Interviewer: We have two sequences to start from. The target is a DUF2489 domain-containing protein from Mucilaginibacter, possibly one domain of it: MGKLAGKQFNLNYMTLNQHAEFKRNNLIKKLVSNSRAIISNQIALPLGVKKMNMIISWIAHIEPIGNINLTVFKEYMSETGNLPLGSERLHYNPEFLKLQDEQLDRITIRFKAEVIDKCFEIIKNYADPISG
The starting binder is an antibody Fv, heavy chain (HC) and light chain (LC): VH: DVQLQESGPSLVKPSQTLSLTCSVTGDDLNSFGVSWIRKFPGNRLEYMGYVSSSGITYYNPSLKSRISITRDTSKNQYYLDLNSVTTEDTATYYCANRSMKYWGQGTLVTVSA VL: DIVLTQSPATLSVTPGNSVSLSCRASQSVVNDVHWYQQKSHESPRLLIKYATNLQSGIPSRFRGRGRGTRFRLSINSVETEDFGMYFCQQTFTQLFTFGGGTKLEIK

This is the structural model for those sequences.
Amino acid sequence: MGKLAGKQFNLNYMTLNQHAEFKRNNLIKKLVSNSRAIISNQIALPLGVKKMNMIISWIAHIEPIGNINLTVFKEYMSETGNLPLGSERLHYNPEFLKLQDEQLDRITIRFKAEVIDKCFEIIKNYADPISG
Amino acid sequence: DVQLQESGPSLVKPSQTLSLTCSVTGDDLNSFGVSWIRKFPGNRLEYMGYVSSSGITYYNPSLKSRISITRDTSKNQYYLDLNSVTTEDTATYYCANRSMKYWGQGTLVTVSA
Amino acid sequence: DIVLTQSPATLSVTPGNSVSLSCRASQSVVNDVHWYQQKSHESPRLLIKYATNLQSGIPSRFRGRGRGTRFRLSINSVETEDFGMYFCQQTFTQLFTFGGGTKLEIK
């Protein structure tokens, strides 16, 4: 009775924990990949930061990253959250959209150095499969 | 849900260094960039500068020779040092997050002989 | 430095009436103007970002408008809790500057 119950409990716990760890590790790989894309200009910084925040949120649902300060990505989104970045841009007239893009550019200039530095820090801490 | 709180002496003598601490707490325990703002008697507000979460700083040029803004990420604390103060530095000092949505309660610092 | 001039310095109003507060910049700041309210013994409270964007938790009776060098904060049907100081701020340049404030007081 106890041996079967202990075995079943341990197996269920280990299986759920193993799936959570696997999922989290894959999300960390996405975090590193997105960091590289931002640094290399493969994604525009506003869209890259939006994606960064989504990945960070998904990781946090399992277990937050606690060894790196990631708040710059949230700070950038709070400054740019009212600006169109994706398909919603089709709903604005071009002149108004130009003004919004200029505002976005001014905000991006203020944050770019810290965003890039944080992307490098993420890569440094998590690009190694053993550390990740 | 972020809270900021200023602390430090309420009285400083001329020519000394004014040193204040901003303590950050809240649901997001990650430290973030902090700005310092002061309000003079007569309701004039002055932006003093900031330090980012990664340690990048900006200082108001009028204060650049006297100001230092630093951080201790392990304590979620940010520090303002203002050297060689005069009575003109008497003000209420605030810390705020980088977007200036969250502010501390402010601390009055009087510079007097 | 970009100078922000707020007018009037003091505005007296009977609750229920509407008011408009002015902020003028010494050069164009496009729409990089923000509005704060500060009541006695309180910290500044962010009302409006980027000239027109009402912040979460701020009553819809507050409205911002303007672009370039001229900005206004409107309060429709002023309530007793609205009395206090109002400041504009620009962030167009890295050196943020504030206006001198408008005191909104009961008439």
Where does the binder sit?

Designer: On a mostly helical face of the target, running from Asn69 to Glu79 and from Leu99 to Lys118. It is rich in charge: Glu75, Glu79 and Glu114 on one hand, Arg106 and Arg110 on the other. In the starting model, HC Arg98 bridges to Glu114, LC Asp32 to Arg106 and LC Lys49 to Glu79. Antibody residues are numbered sequentially along each chain. Structures and outcomes alike are computed, not measured, so experiments could tell a different story.

Interviewer: The first variant carries three swaps: HC asparagine 30 to threonine, LC tyrosine 50 to leucine and LC phenylalanine 92 to alanine. What do the old residues do?

Designer: HC Asn30, in CDR-H1, only grazes the target's Thr71. LC Tyr50, in CDR-L2, hydrogen-bonds to Glu79 and Arg110 and lies against Gln103 and Ile107. LC Phe92, in CDR-L3, rests on Arg106. With all three swapped, the modelled interaction gets much weaker, and the template stays as it is. The model no longer places the new residues dependably. Losing two aromatic rings probably hurts, but the swaps can't be separated.

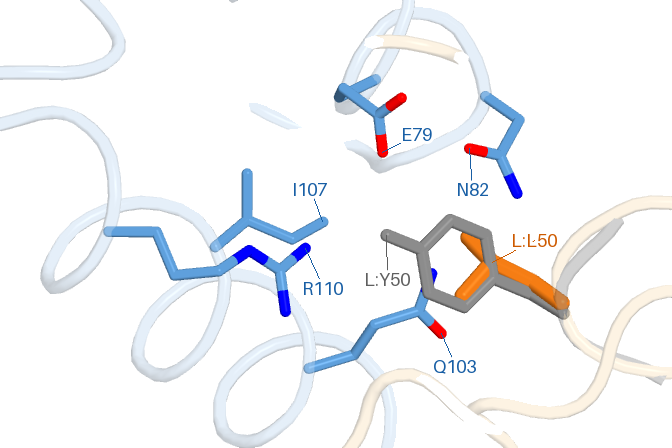
LC tyrosine 50 to leucine, laid onto the earlier pose, with the old side chain gray, the new one orange and target residues, including Glu79, Gln103 and Arg110, blue. In every panel, a dashed line is a polar contact in that particular model; the description keeps to bonds found in a majority of the models.

Interviewer: Next, LC asparagine 53 to serine, also in CDR-L2?

Designer: Asn53 makes only a slight contact with the target's Asn82. The variant holds level with the template, which is kept. Ser53 has no lasting contact of its own, so there is probably little here to lose.

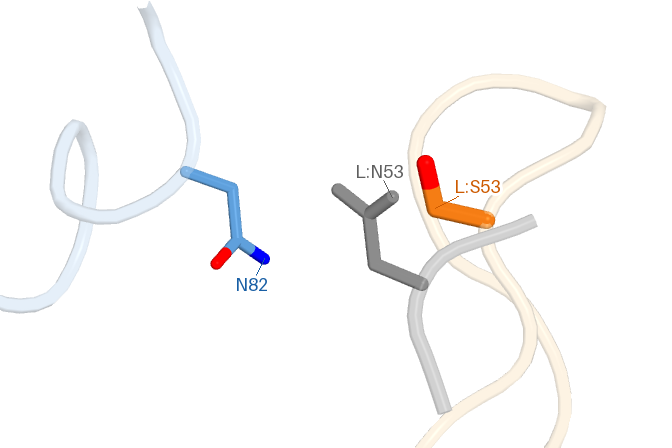
LC asparagine 53 to serine, near the target's Asn82.

Interviewer: Then HC serine 54 to asparagine, in CDR-H2.

Designer: Ser54 sits against the target's Glu114 and hydrogen-bonds to it through its own backbone. The swap is superior by the score and becomes part of the template. Asn54 still sits against Glu114, but now its side chain hydrogen-bonds to that residue's backbone. Neighbouring HC Ser53 gives up a hydrogen bond to Glu114. The longer amide side chain probably reaches further than serine's hydroxyl.

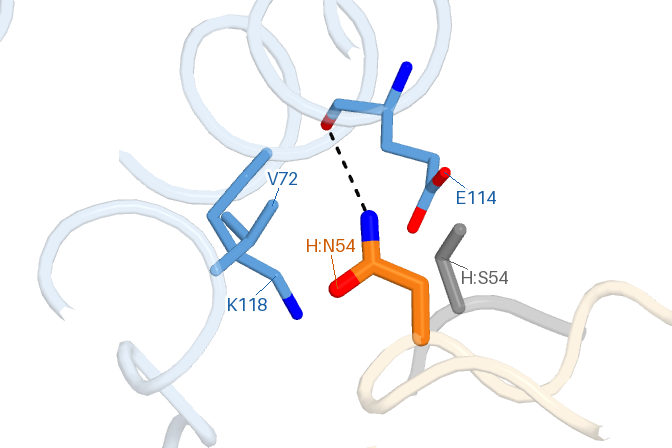
HC serine 54 to asparagine, with the target's Val72, Glu114 and Lys118.

Interviewer: HC aspartate 27 to alanine, at the start of CDR-H1?

Designer: Asp27 has no lasting contact with the target. Even so, the modelled interaction gets much weaker, and the swap is dropped. The binder is no longer placed with any certainty, and the contacts don't explain why.

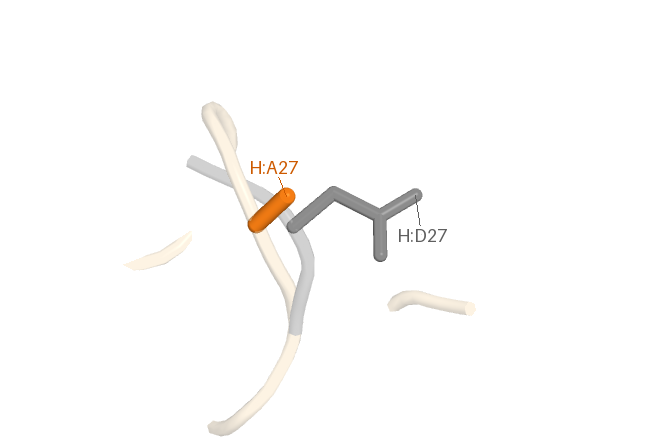
HC aspartate 27 to alanine, laid onto the earlier pose, with no target residue close enough to draw.

Interviewer: Another triple: HC aspartate 28 to glutamate, HC arginine 98 to glutamine and LC valine 30 to lysine.

Designer: HC Asp28, in CDR-H1, forms a salt bridge with the target's Lys74. HC Arg98, in CDR-H3, bridges to both Glu75 and Glu114 in the current template and also lies on Phe111. LC Val30, in CDR-L1, rests on Arg106. Together the swaps are far inferior by the score, so none is kept. No replacement gets a dependable position. Glutamine has no charge to offer the two glutamates, and lysine brings a positive charge towards Arg106; either could contribute, but the variant doesn't say which matters.

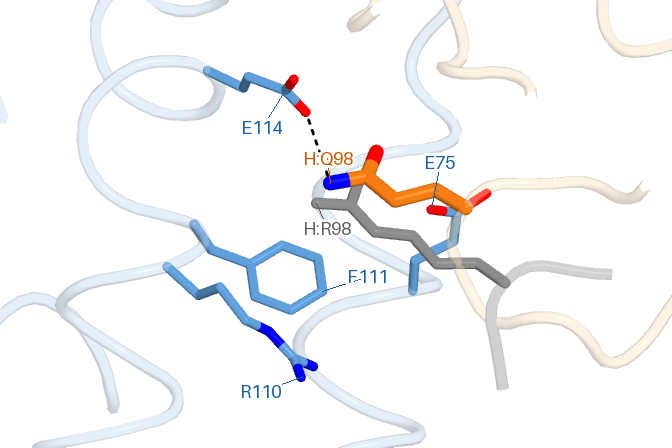
HC arginine 98 to glutamine, with the target's Glu75, Arg110, Phe111 and Glu114.

Interviewer: HC serine 52 to glycine, in CDR-H2?

Designer: Ser52 hydrogen-bonds to the target's Glu114 through its side chain. Without it, the modelled interaction gets weaker, and serine stays. Gly52 only brushes Glu114. Nearby, HC Asn54 trades its bond to the Glu114 backbone for one to Asp117, HC Ser53 gains a backbone hydrogen bond to Glu114, and HC Phe32 settles on Thr71. Those gains don't seem to make up for the lost hydroxyl.

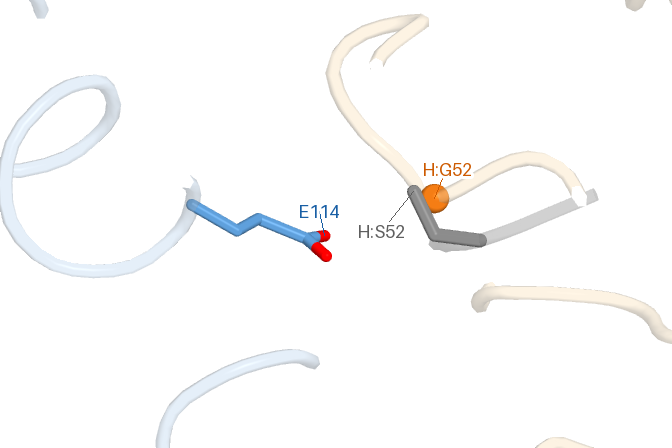
HC serine 52 to glycine, beside the target's Glu114.

Interviewer: HC asparagine 30 comes up again, this time alone and to alanine.

Designer: It still makes only a light contact with the target's Thr71. The variant is far inferior by the score, and the template is unchanged. Ala30 keeps no lasting contact, while HC Phe32 moves onto Glu75 and HC Asn54 hydrogen-bonds to Lys118. Such a small lost contact doesn't account for so large a drop.

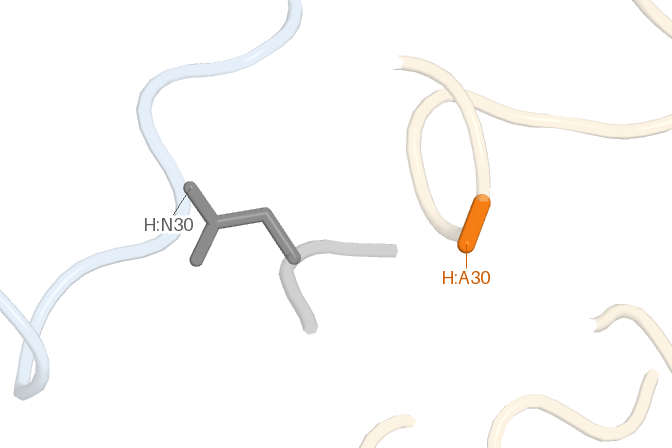
HC asparagine 30 to alanine, with the old binder laid onto the new pose and no target residue close enough to draw.

Interviewer: HC arginine 98 to phenylalanine, on its own?

Designer: Arg98 is the residue bridging Glu75 and Glu114 while lying on Phe111. The modelled interaction gets much weaker, and arginine stays. Phe98 has no dependable position. An aromatic ring could suit Phe111, but it can't answer two negative charges, which is the likely problem.

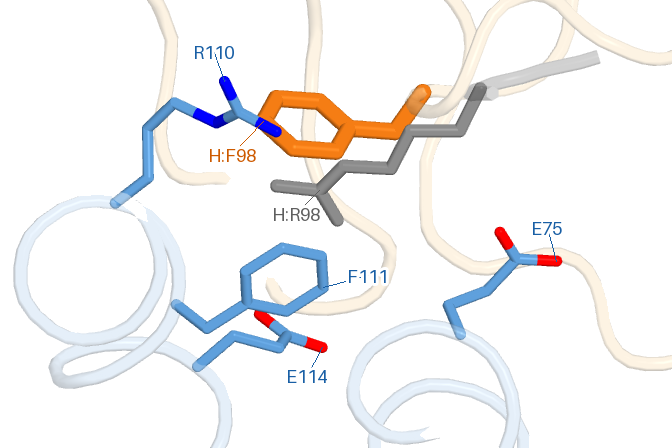
HC arginine 98 to phenylalanine, with the target's Glu75, Arg110, Phe111 and Glu114.

Interviewer: Now LC valine 30 to tyrosine, in CDR-L1.

Designer: Val30 rests on the target's Arg106. With tyrosine there, the variant is superior by the score and becomes the new template. Tyr30 also lies on Arg106, and its larger aromatic side chain probably covers the arginine better. Elsewhere, LC Arg67, a framework residue, gains a salt bridge with Glu102, though it also sits near the like charge of Arg106.

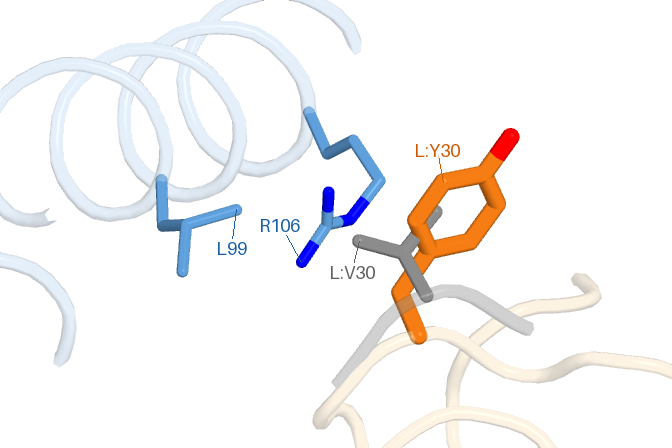
LC valine 30 to tyrosine, with the target's Leu99 and Arg106.

Interviewer: Three together: HC glycine 33 to asparagine, LC tyrosine 50 to proline and LC threonine 91 to isoleucine.

Designer: HC Gly33, in CDR-H1, makes a backbone hydrogen bond to the target's Glu75. LC Tyr50 has its hydrogen bonds to Glu79 and Arg110 and its contacts with Gln103 and Ile107. LC Thr91, in CDR-L3, makes a backbone hydrogen bond to Arg110. The modelled interaction gets much weaker, and all three are discarded. None of the new residues is placed reliably. Proline lacks tyrosine's ring and hydroxyl, a plausible part of the loss, but the swaps aren't separated.

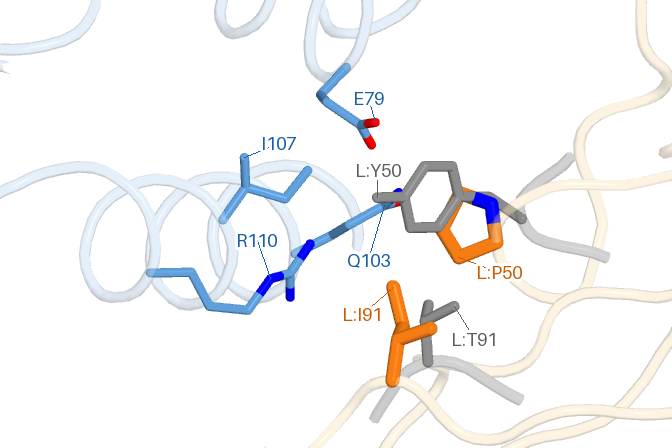
LC tyrosine 50 to proline and threonine 91 to isoleucine, with the target's Glu79, Gln103, Ile107 and Arg110.

Interviewer: HC asparagine 30 to leucine?

Designer: In this template Asn30 lightly touches both Asn69 and Thr71 of the target. The swap is inferior by the score, and asparagine remains. Leu30 does lie against Asn69, so it gains contact. A greasy side chain against a polar one is probably a poor trade.

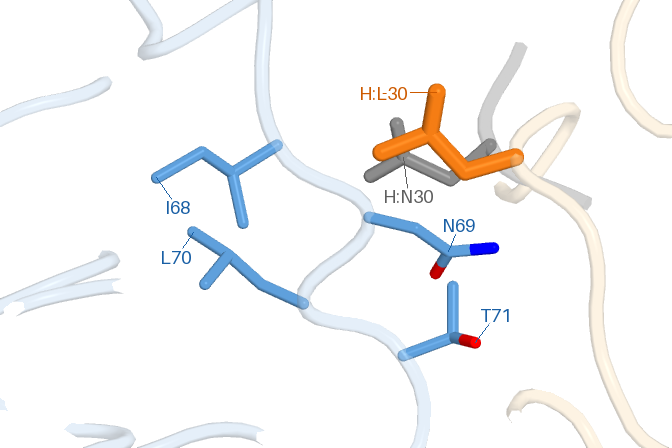
HC asparagine 30 to leucine, with the target's Ile68, Asn69, Leu70 and Thr71.

Interviewer: Three in the light chain: lysine 49 to phenylalanine, tyrosine 50 to phenylalanine and phenylalanine 96 to tryptophan.

Designer: Lys49, a framework residue, forms a salt bridge with the target's Glu79. Tyr50 hydrogen-bonds to Glu79 and Arg110 and lies on Gln103 and Ile107. Phe96, in CDR-L3, just reaches Arg110. The combination is far inferior by the score, and the template stands. The new residues lack a trustworthy position. Two swaps remove polar groups facing Glu79, which may be costly, though no single one can be blamed.

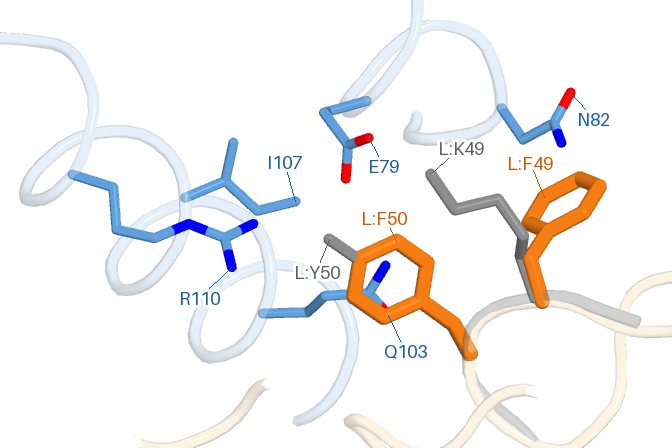
LC tyrosine 50 and lysine 49, both to phenylalanine, laid onto the earlier pose with the target's Glu79, Gln103 and Arg110.

Interviewer: A heavy-chain triple: phenylalanine 32 to glycine, glycine 33 to serine and isoleucine 56 to asparagine.

Designer: Phe32, in CDR-H1, lightly touches the target's Thr71 and Glu75. Gly33 makes its backbone hydrogen bond to Glu75, and Ile56, in CDR-H2, lies against Glu114. With the three swapped, the modelled interaction gets stronger, and all of them join the template. Ser33 keeps the backbone bond and adds a side-chain hydrogen bond to Glu75. Gly32 touches the same residues as before, while Asn56 has only a faint contact with Glu114. The new hydroxyl is a reasonable explanation, but the credit can't be assigned.

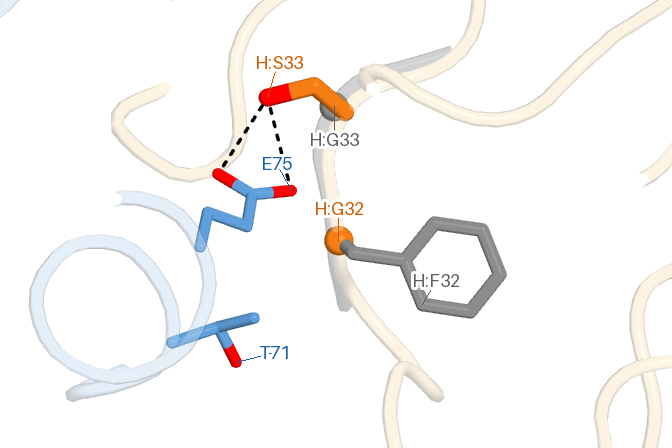
HC glycine 33 to serine and phenylalanine 32 to glycine, with the target's Thr71 and Glu75.

Interviewer: LC tyrosine 30 to asparagine?

Designer: Tyr30 lies on the target's Arg106. The variant is far inferior by the score, so tyrosine stays. Asn30 isn't placed dependably. It is smaller and has no aromatic ring to set against the arginine, which probably matters.

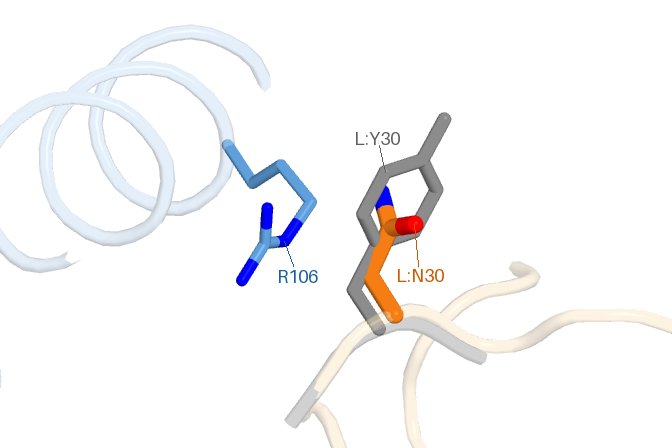
LC tyrosine 30 to asparagine, beside the target's Arg106.

Interviewer: LC threonine 91 to aspartate.

Designer: Thr91 makes a backbone hydrogen bond to the target's Arg110. The predicted result is roughly even, and threonine is retained. Asp91 forms a salt bridge with Arg110 but also sits near the like charge of Glu79, and HC Asn54 now lies against Glu114. The attraction and the repulsion may roughly cancel.

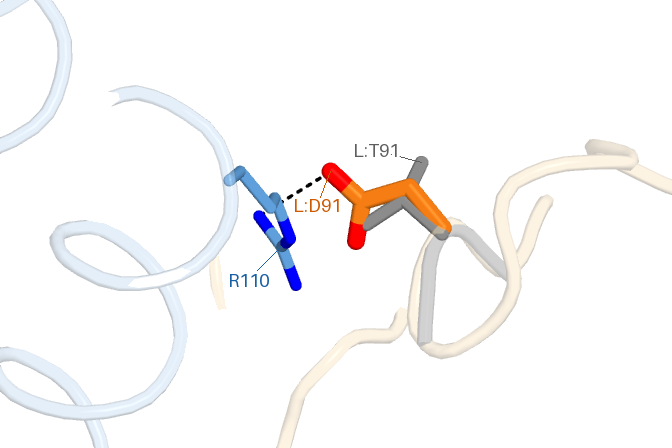
LC threonine 91 to aspartate, with the target's Arg110.

Interviewer: LC tyrosine 50 to arginine, as a single swap?

Designer: Tyr50 hydrogen-bonds to the target's Glu79 and Arg110 and lies on Gln103 and Ile107. The modelled interaction gets much weaker, and tyrosine is kept. Arg50 has no dependable position. It might attract Glu79, but it would bring a like charge towards Arg110 and lose the aromatic ring.

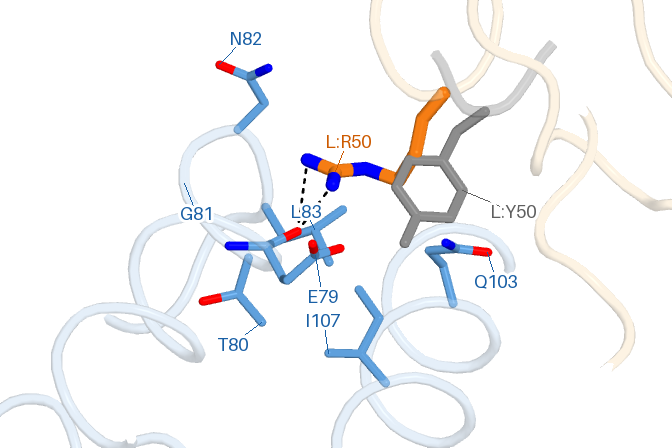
LC tyrosine 50 to arginine, with the target's Glu79, Gln103, Ile107 and nearby residues.

Interviewer: And HC serine 33 to histidine, serine 53 to tyrosine and arginine 98 to leucine, all together?

Designer: Ser33 hydrogen-bonds to the target's Glu75 through backbone and side chain. Ser53, in CDR-H2, lies on Thr71 and hydrogen-bonds to Glu75 and the backbone of Val72. Arg98 bridges Glu75 and Glu114 and lies on Phe111. The variant is far inferior by the score, and the template doesn't change. None of the three new residues settles reliably. Leucine cannot replace arginine's charge, a likely contributor, but the other swaps may also do harm.

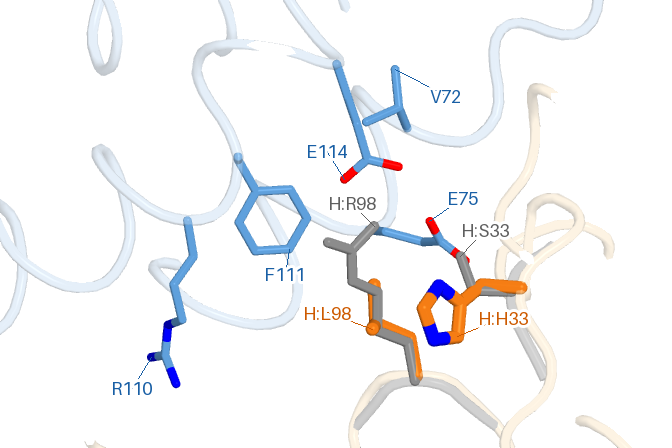
HC arginine 98 to leucine and serine 33 to histidine, laid onto the earlier pose with the target's Glu75, Phe111 and Glu114.

Interviewer: So which design ends up best?

Designer: The template with HC glycine 32, serine 33, asparagine 54 and asparagine 56, plus LC tyrosine 30. It is far superior to the start by the score, and its interface is modelled with confidence.
The best design, heavy and light chains: VH: DVQLQESGPSLVKPSQTLSLTCSVTGDDLNSGSVSWIRKFPGNRLEYMGYVSSNGNTYYNPSLKSRISITRDTSKNQYYLDLNSVTTEDTATYYCANRSMKYWGQGTLVTVSA VL: DIVLTQSPATLSVTPGNSVSLSCRASQSVYNDVHWYQQKSHESPRLLIKYATNLQSGIPSRFRGRGRGTRFRLSINSVETEDFGMYFCQQTFTQLFTFGGGTKLEIK

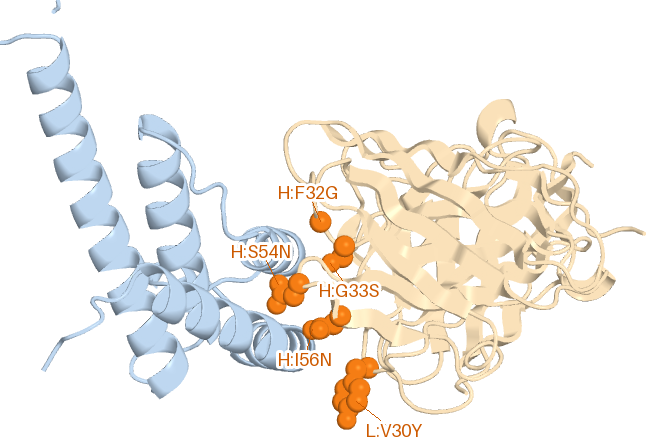
The whole modelled complex, target pale blue and binder pale orange, with side chains that differ from the start as orange spheres.

Interviewer: What does this target want from a binder?

Designer: The predictions favor matching its charges first. HC 98 wants arginine, facing Glu75 and Glu114: phenylalanine alone fails there, and glutamine and leucine fail in company. LC 30 favors a large aromatic on Arg106; valine is workable, asparagine is not, and lysine appears only in a losing group. LC 50 favors tyrosine, which combines a ring with polar contacts. Arginine alone loses there, while leucine, proline and phenylalanine are tested only alongside other swaps.

Around Glu114, small polar side chains do well: serine at HC 52 and asparagine at HC 54. Serine at HC 33 looks good against Glu75, though it arrives with two other swaps. HC 27 and 30 are best left as aspartate and asparagine, even though their contacts don't show why. LC 53 and 91 look more forgiving, at least to serine and aspartate respectively. LC Asp32 and Lys49 pair with Arg106 and Glu79, so keeping those charges seems sensible, but neither is tested alone. Above all, avoid trading a charged or polar partner for a greasy side chain, and avoid changing several contact residues at once if the aim is to learn which one matters.